Q: The target is an HTH gntR-type domain-containing protein from Actinomycetes: MIDHEGPTPLYVQVADAVAARINTGELLPNRPIPSENQLVQEYGVARGTARKAIQLLRERGLVITVVGRGTYVAASTDGQAPAH

The starting antibody Fv, numbered sequentially along its heavy (HC) and light (LC) chains, is: VH: EVQLLESGGGLVQPGGSLRLSCAASGFTISKVSMSWVRQAPGKGLEWVSSITGKGHSNYYADSVKGRFTISRDNSKNTLYLQMNSLRAEDTAVYYCARLNVTAVTTVSKEPVWGQGTTVTVSS VL: QAVLTQPASLSASPGASASLTCTLRSGINVGIMDIYWYQQKPGSPPQYLLRYMSDSMKQQGSGVPSRFSGSKDASANAGILLISGLQSEDEADYYCMIWRRMGNVFGGGTKLTVL

Backbone model:
């Protein structure tokens, strides 16, 4: 699924793969997404790539990061992000 | 051939209820997110609700939250929208859509729209 | 402030080009958003035209002529639908859309008139 040799940046492909799992319902609102380490292992990418993928998901509002807890699927549409 | 066919629209009084159906063919709705989008007469497109492929995660526009319920029956390959406490401003053509909005993939299947079903809320 | 802003109308001559803009709200970076474009003619449902993230991450809808293309203007924080070689059949409403915060967000639409 990840194309290591194509023109699309790897961090974009990883972000898209995670977004697809949100879209199918595998990853549920207010539940964690895979950690950086898990993304590295699952997709065979460098840690910096996994970090950029999570950052992209966050900037799109699809996930939220809770300090000390991890990164979670967002639970609401354009509105206040859930407080911890 | 991929098709979406909506049904269940009609004339209803304020405070009433309707249930819309969307029969999908040419693909399996259990594998993708499905959406309802509406368009009031002479107005633009407004996203109403989406449901994930497994049906465990439902999302709603603020304007319908608490009144509308999106659901699916994967054995019938059919999407539903239960609309309660209807108001005049809910008058619109309601489209069923596979918007296929996973972000940045270059190989995503393209969006598909149904033909729409008309809901008129009038006293 | 609307999430996506489109001009209400635009006019252009046959054979010319039209550049339809979809401006994202301050705080949402167009550079990281996949922008979808739809055409809608009176009495018909919307029809998918194309999706644009970048020149290497884009998709043309099935049967959509190559004179329809997407781009972005980073300085304006906007997605752009370019229609070159305008034909009378291109007269329609055009909507942009993004997937953000678990919802599909549409612009208000642009009515394109070809005169």
């Amino acid at each position: 699924m990840i194309d290591h040799e194509g023109p699309t940046p790897l961090y974009v492909q990883v972000a898209d793969a995670v977004a697809a799992r949100i879209n199918t319902g595998e990853l549920l609102p207010n539940r964690p997404i895979p950690s950086e380490n898990q993304l590295v292992q699952e997709y065979g990418v460098a840690r910096g790539t996994a970090r950029k993928a999570i950052q992209l998901l966050r900037e799109r509002g699809l996930v939220i990061t809770v300090v000390g807890r991890g990164t979670y699927v967002a639970a609401s549409t354009d509105g206040q992000a859930p407080a911890h | 051939e991929v098709q979406l066919l909506e049904s269940g629209g009609g004339l209803v009084q304020p405070g009433g209820s309707l249930r819309l159906s969307c029969a999908a063919s040419g693909f399996t709705i259990s594998k993708v997110s499905m959406s309802w989008v509406r368009q009031a007469p002479g107005k633009g497109l407004e996203w109403v609700s989406s449901i994930t492929g497994k049906g465990h995660s439902n999302y709603y526009a603020d304007s319908v939250k608490g009144r509308f319920t999106i659901s699916r029956d994967n054995s019938k390959n059919t999407l539903y929208l239960q609309m309660n406490s209807l108001r005049a401003e809910d008058t619109a053509v309601y489209y069923c859509a596979r918007l296929n909005v996973t972000a940045v993939t270059t190989v995503s299947k393209e969006p598909v729209w149904g033909q729409g079903t008309t809901v008129t809320v009038s006293s | 402030q609307a999430v996506l802003t489109q001009p209400a109308s635009l006019s252009a001559s046959p054979g010319a080009s039209a550049s339809l803009t979809c401006t994202l709200r301050s705080g949402i970076n167009v550079g990281i958003m996949d922008i979808y474009w739809y055409q809608q003619k009176p009495g018909s449902p919307p029809q998918y035209l194309l999706r644009y993230m970048s020149d290497s991450m884009k998709q043309q809808g099935s049967g959509v002529p190559s004179r329809f293309s997407g781009s972005k203007d980073a300085s304006a924080n906007a997605g752009i639908l370019l229609i070159s070689g305008l034909q009378s059949e291109d007269e329609a409403d055009y909507y942009c859309m993004i997937w953000r915060r678990m919802g599909n967000v549409f612009g208000g639409g642009t009515k394109l008139t070809v005169l």

A: All structures and binding outcomes here are predictions, with no experiments behind them.

Q: HC T102 rests against target A20. Does HC T102V improve affinity?

A: No, predicted affinity is about equal, so the start remains the template. Valine meets target A19 and N23, while hydrogen bonds elsewhere are both gained and lost, perhaps balancing out.

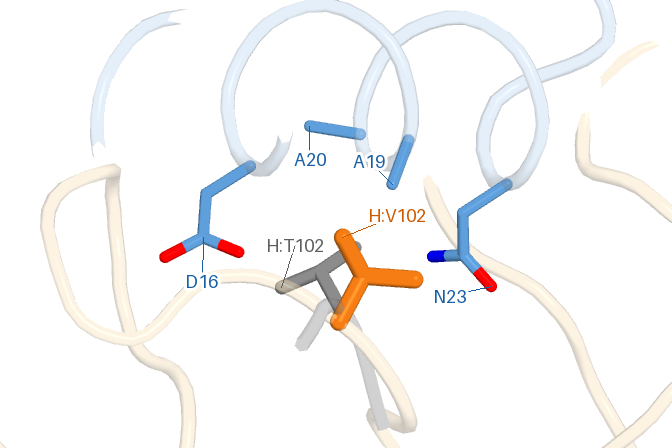
HC T102V near target D16, A19, A20 and N23, with the old side chain gray, the new orange and the target blue. The close-ups each come from a single predicted structure, whose polar contacts are dashed; a bond that most other predictions lack is treated as absent in the text.

Q: LC W99 lies against target A19, N23 and L62. Does LC W99L bind more tightly?

A: No, modelled binding is weaker, and no reliable pose emerges. Leucine probably cannot cover this largely nonpolar patch as the broad indole ring does.

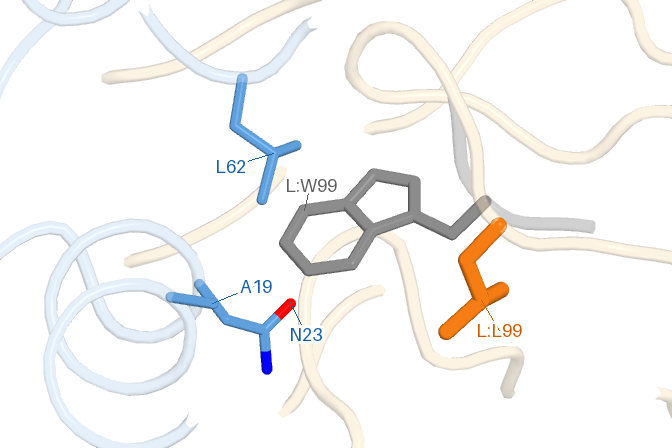
LC W99L beside target A19, N23 and L62.

Q: The HC A103 backbone hydrogen-bonds to target D16, which HC V104 also touches. Should HC A103Q+V104Y go into affinity maturation?

A: It is optional; predicted binding seems unaffected, and the template stays. Glutamine finds no lasting contact and tyrosine only grazes target D16, so the added bulk apparently contributes little.

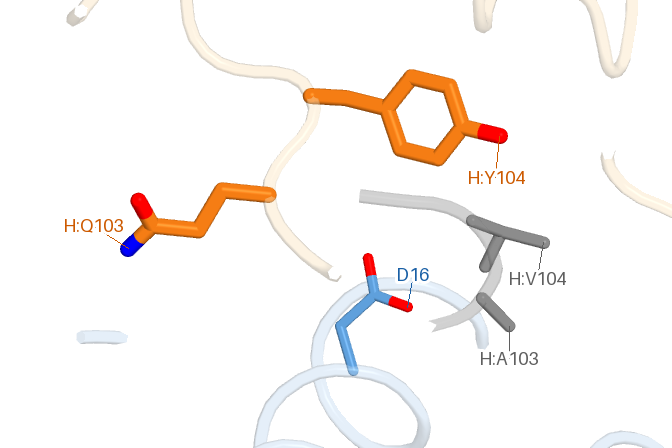
HC A103Q+V104Y near target D16, with the old binder superimposed on the new pose.

Q: LC R101 forms backbone hydrogen bonds with target R60 and T77, touches G61 and salt-bridges to D78. True or false: LC R101F would outperform the template.

A: False, it is expected to underperform, and its placement is uncertain. A rigid aromatic ring may suit these polar surroundings poorly.

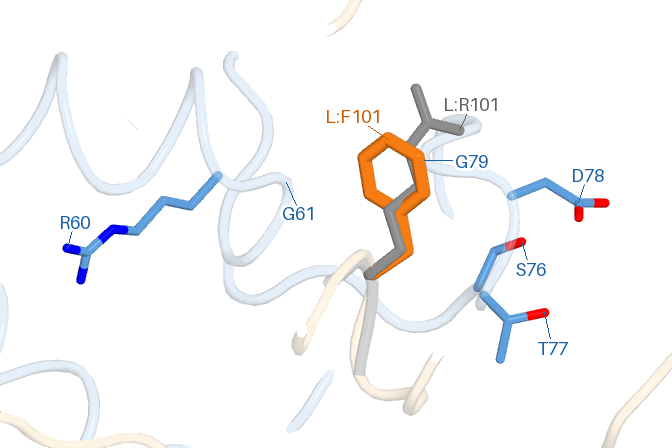
LC R101F among target R60, G61, T77 and D78.

Q: HC S33 touches target N23. How does HC S33N + LC R101V, which also replaces that salt-bridging arginine, change affinity?

A: It probably lowers it sharply, with no dependable pose predicted. Asparagine might crowd target N23, or branched valine might strain the LC loop, but the effects cannot be separated.

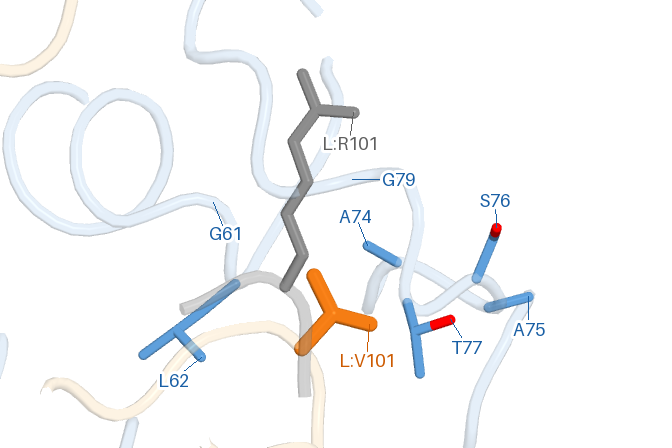
LC R101V near target G61, L62, S76 and T77.

Q: LC M102 nestles against target I22 and L62. Is binding lost with LC M102N?

A: Yes, predicted binding declines steeply, leaving no trustworthy pose. A short polar amide is likely a poor partner for these two hydrophobic side chains.

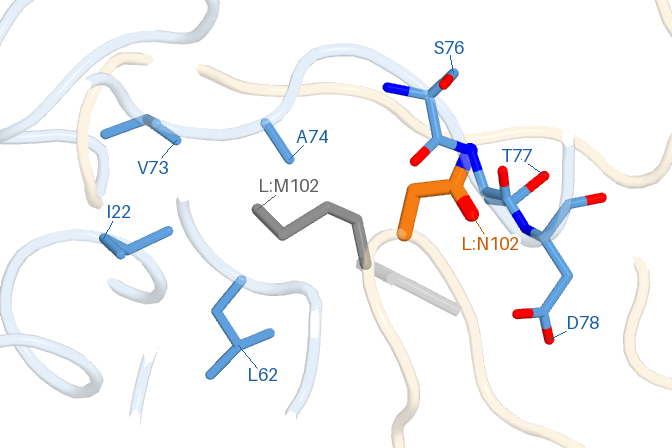
LC M102N near target I22, L62 and A74, with the variant overlaid on the earlier design's pose.

Q: Returning to LC R101, with its bonds to target R60, T77 and D78, does LC R101N give better affinity?

A: Yes, computed affinity is better, and this becomes the template. Asparagine keeps only the backbone bond to target R60, and neighboring LC R100 also loses its salt bridge to target D78. The contacts do not explain the gain, though a compact polar residue may suit this loop better than a hydrophobic one.

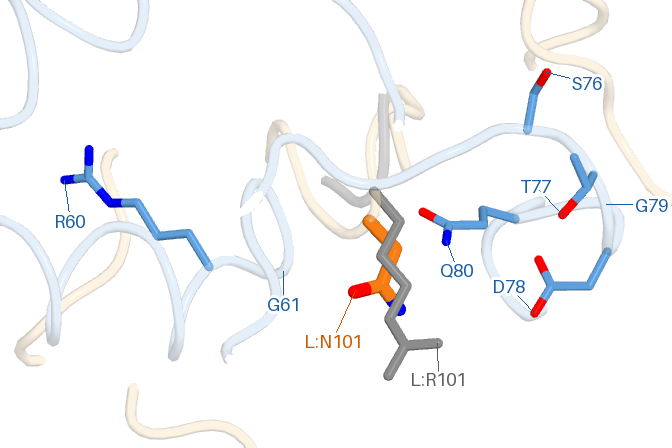
LC R101N beside target R60, G61, T77 and D78.

Q: LC M102 now touches target I22, L62 and A74. Does LC M102G bind more tightly than the new template?

A: No, predicted binding is far weaker, with no settled pose. Glycine removes the side chain that does the packing and may loosen the loop.

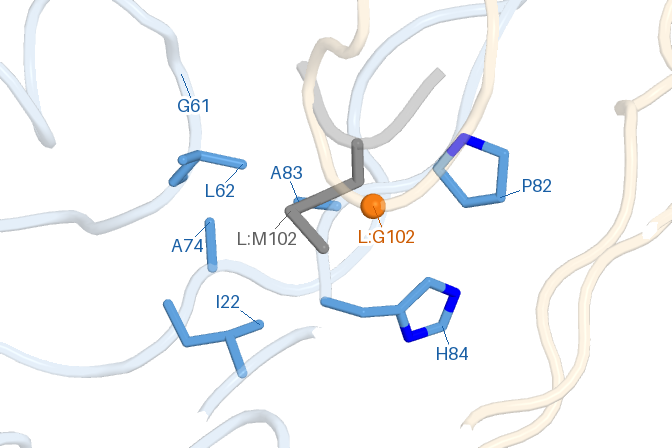
LC M102G near target I22, L62 and A74.

Q: HC T52 skims target I22, N23, T24 and G25. Should HC T52S + LC M102F, again replacing that methionine, go forward?

A: No, the pair seems to undermine modelled binding severely, and the pose is unreliable. Phenylalanine may fit badly where methionine bends, but this variant alone cannot assign blame.

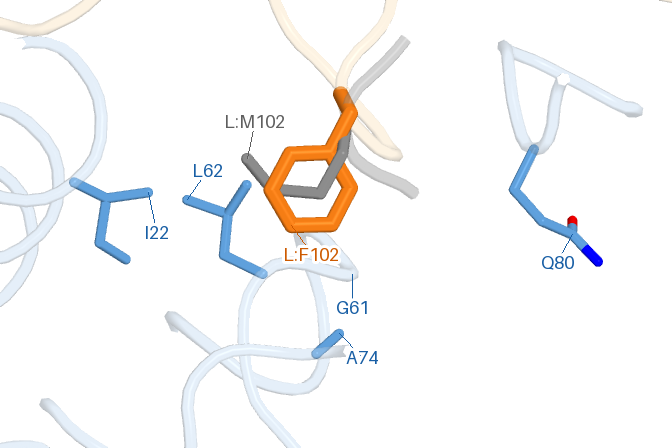
LC M102F beside target I22, G61, L62 and A74.

Q: True or false: LC M102Y alone, at the same patch of target I22, L62 and A74, would outperform the template.

A: False, it is predicted to do far worse, without a credible pose. Since smaller residues also fail, the site probably needs methionine's mix of reach, flexibility and hydrophobicity.

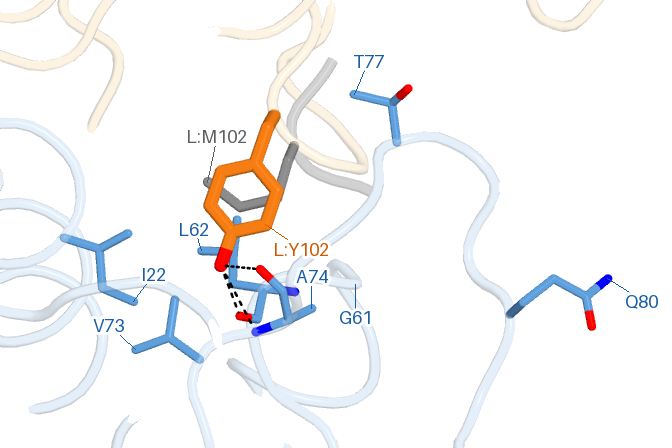
LC M102Y among target I22, L62, V73 and A74.

Q: LC V105 has no stable target contact. How does LC V105F change affinity?

A: Predicted affinity is about unchanged, so the template stands. Phenylalanine also fails to engage the target, which may explain the tie, although LC R100 gains a hydrogen bond to the target E59 backbone.

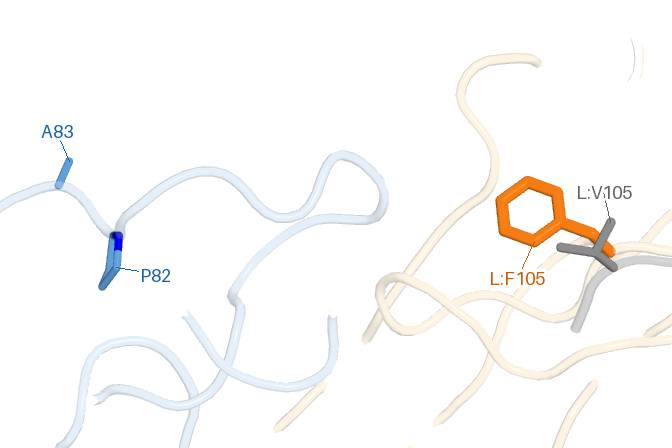
LC V105F with target P82 and A83.

Q: Is binding lost with HC T52S alone, where threonine brushes target I22 through G25?

A: No, modelled binding improves, and the mutation joins the template. Serine brushes the same residues and LC M102 loses contact with target I22, so the contacts offer no clear explanation. The result does point to LC M102F as the likely problem in the earlier pair.

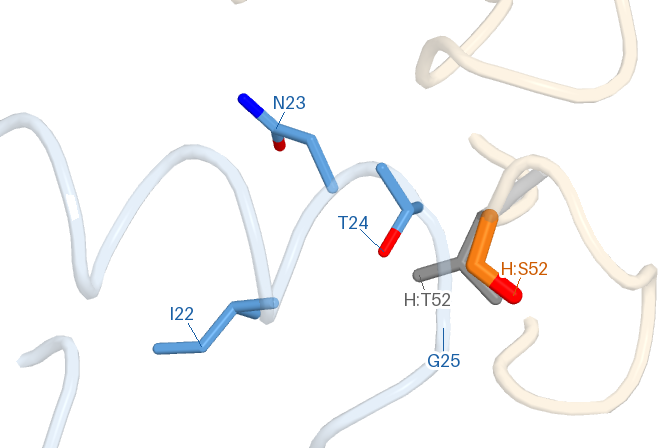
HC T52S alongside target I22, N23, T24 and G25.

Q: LC G103 makes no persistent contact with the target. Does LC G103S give better affinity?

A: Yes, predicted affinity rises, and this variant becomes the template. Serine touches target T77 only lightly, so the benefit may come from restraining a flexible loop.

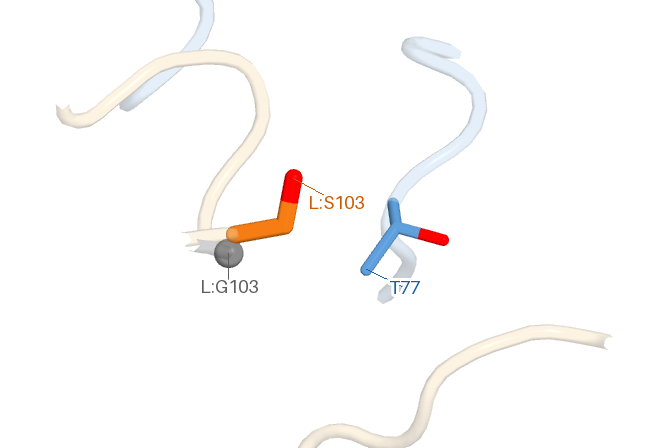
LC G103S near target T77.

Q: LC I32 contacts target L56 and E59, and its backbone hydrogen-bonds to target R60. LC V105 still lacks a steady partner. Does LC I32D+V105N bind more tightly?

A: Yes, it is predicted to, and both mutations enter the template. Aspartate keeps those contacts despite the nearby negative charge of target E59, while asparagine stays unengaged. Elsewhere, HC V104 gains contact with target Q13, LC M53 with target V12 and LC R100 with target R60, while HC T102 loses target A19. That wider packing may help, but neither mutation can be credited alone.

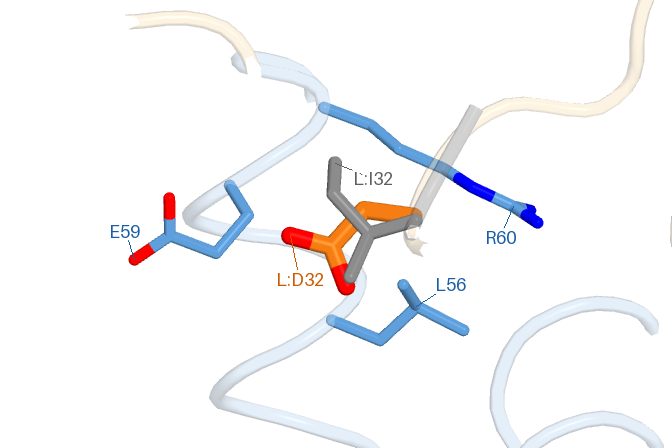
LC I32D beside target L56, E59 and R60.

Q: LC S56 sits against target P7, and its backbone hydrogen-bonds to target T8. Should LC S56A go into affinity maturation?

A: It is optional; computed binding seems unaffected, and the template keeps serine. Alanine preserves both interactions, suggesting the hydroxyl is dispensable.

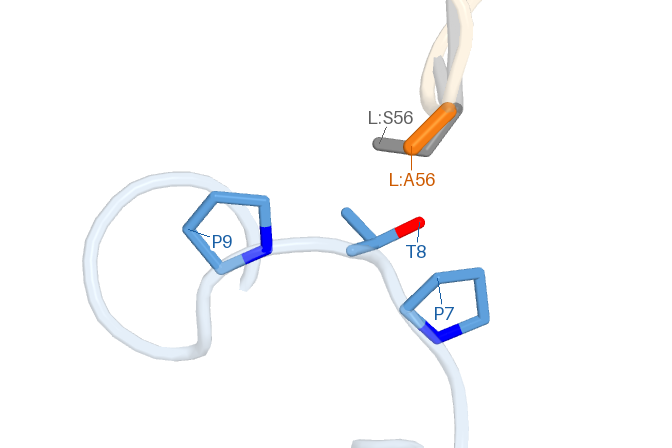
LC S56A near target P7, T8 and P9.

Q: LC M102 now leans only on target L62. True or false: LC M102G would outperform this template.

A: False, predicted binding is again far worse. Glycine scarcely reaches target L62. HC Y60 and K65 gain contacts around target T77, but HC W47 loses that residue and HC Y59 loses target A74 and A75. Methionine may therefore help seat the neighboring HC too.

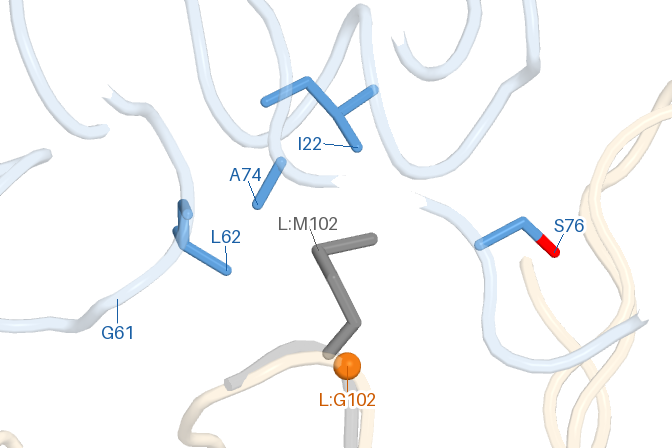
LC M102G with target I22, L62, A74 and S76.

Q: LC D32 touches target L56 and the like-charged E59. How does LC D32N change affinity?

A: The prediction leaves it about the same, and the template holds. Asparagine retains the packing and the backbone bond to target R60 without the like charge, while LC R100 loses its contact with target R60. Charge here apparently matters little.

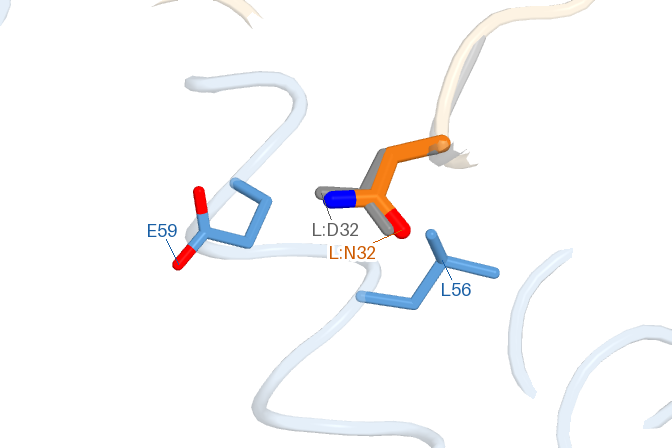
LC D32N beside target L56 and E59.

Q: Which design ranks best overall?

A: The one carrying HC T52S and LC I32D+R101N+G103S+V105N, which is predicted to bind far better than the start and has a confidently modelled interface: VH: EVQLLESGGGLVQPGGSLRLSCAASGFTISKVSMSWVRQAPGKGLEWVSSISGKGHSNYYADSVKGRFTISRDNSKNTLYLQMNSLRAEDTAVYYCARLNVTAVTTVSKEPVWGQGTTVTVSS VL: QAVLTQPASLSASPGASASLTCTLRSGINVGDMDIYWYQQKPGSPPQYLLRYMSDSMKQQGSGVPSRFSGSKDASANAGILLISGLQSEDEADYYCMIWRNMSNNFGGGTKLTVL

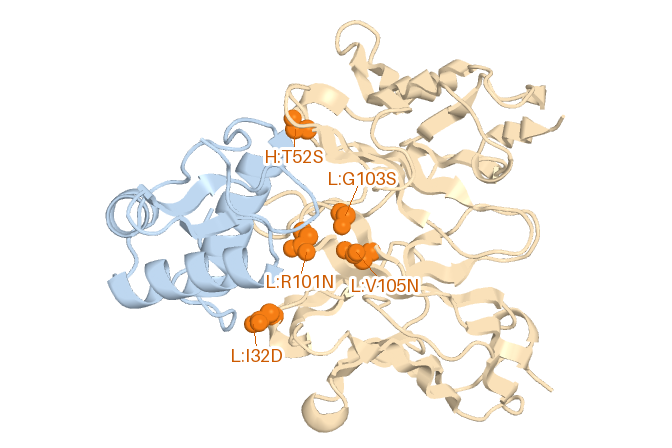
The final complex, with the target pale blue, the binder pale orange and side chains that differ from the start as orange spheres.

Q: What does this target want from a binder?

A: The predictions favor hydrophobic packing around target L62, supplied by a broad aromatic at LC W99 and a flexible methionine at LC M102. Backbone hydrogen bonds flank this core, from HC G53, K54 and N100 to target N23 and T24, and from LC D32 and N101 to target R60. HC V104, HC Y59 and LC M57 extend the modelled contact surface.

They also favor small polar residues at HC 52, LC 101 and LC 103, and accept aspartate or asparagine at LC 32. Salt bridges to target D78 appear unnecessary, and extra bulk at HC 103, HC 104 or LC 105 brings no predicted benefit. They argue against shrinking LC W99 to leucine, placing phenylalanine at LC 101 and, above all, trading LC M102 for a tiny, polar or aromatic residue.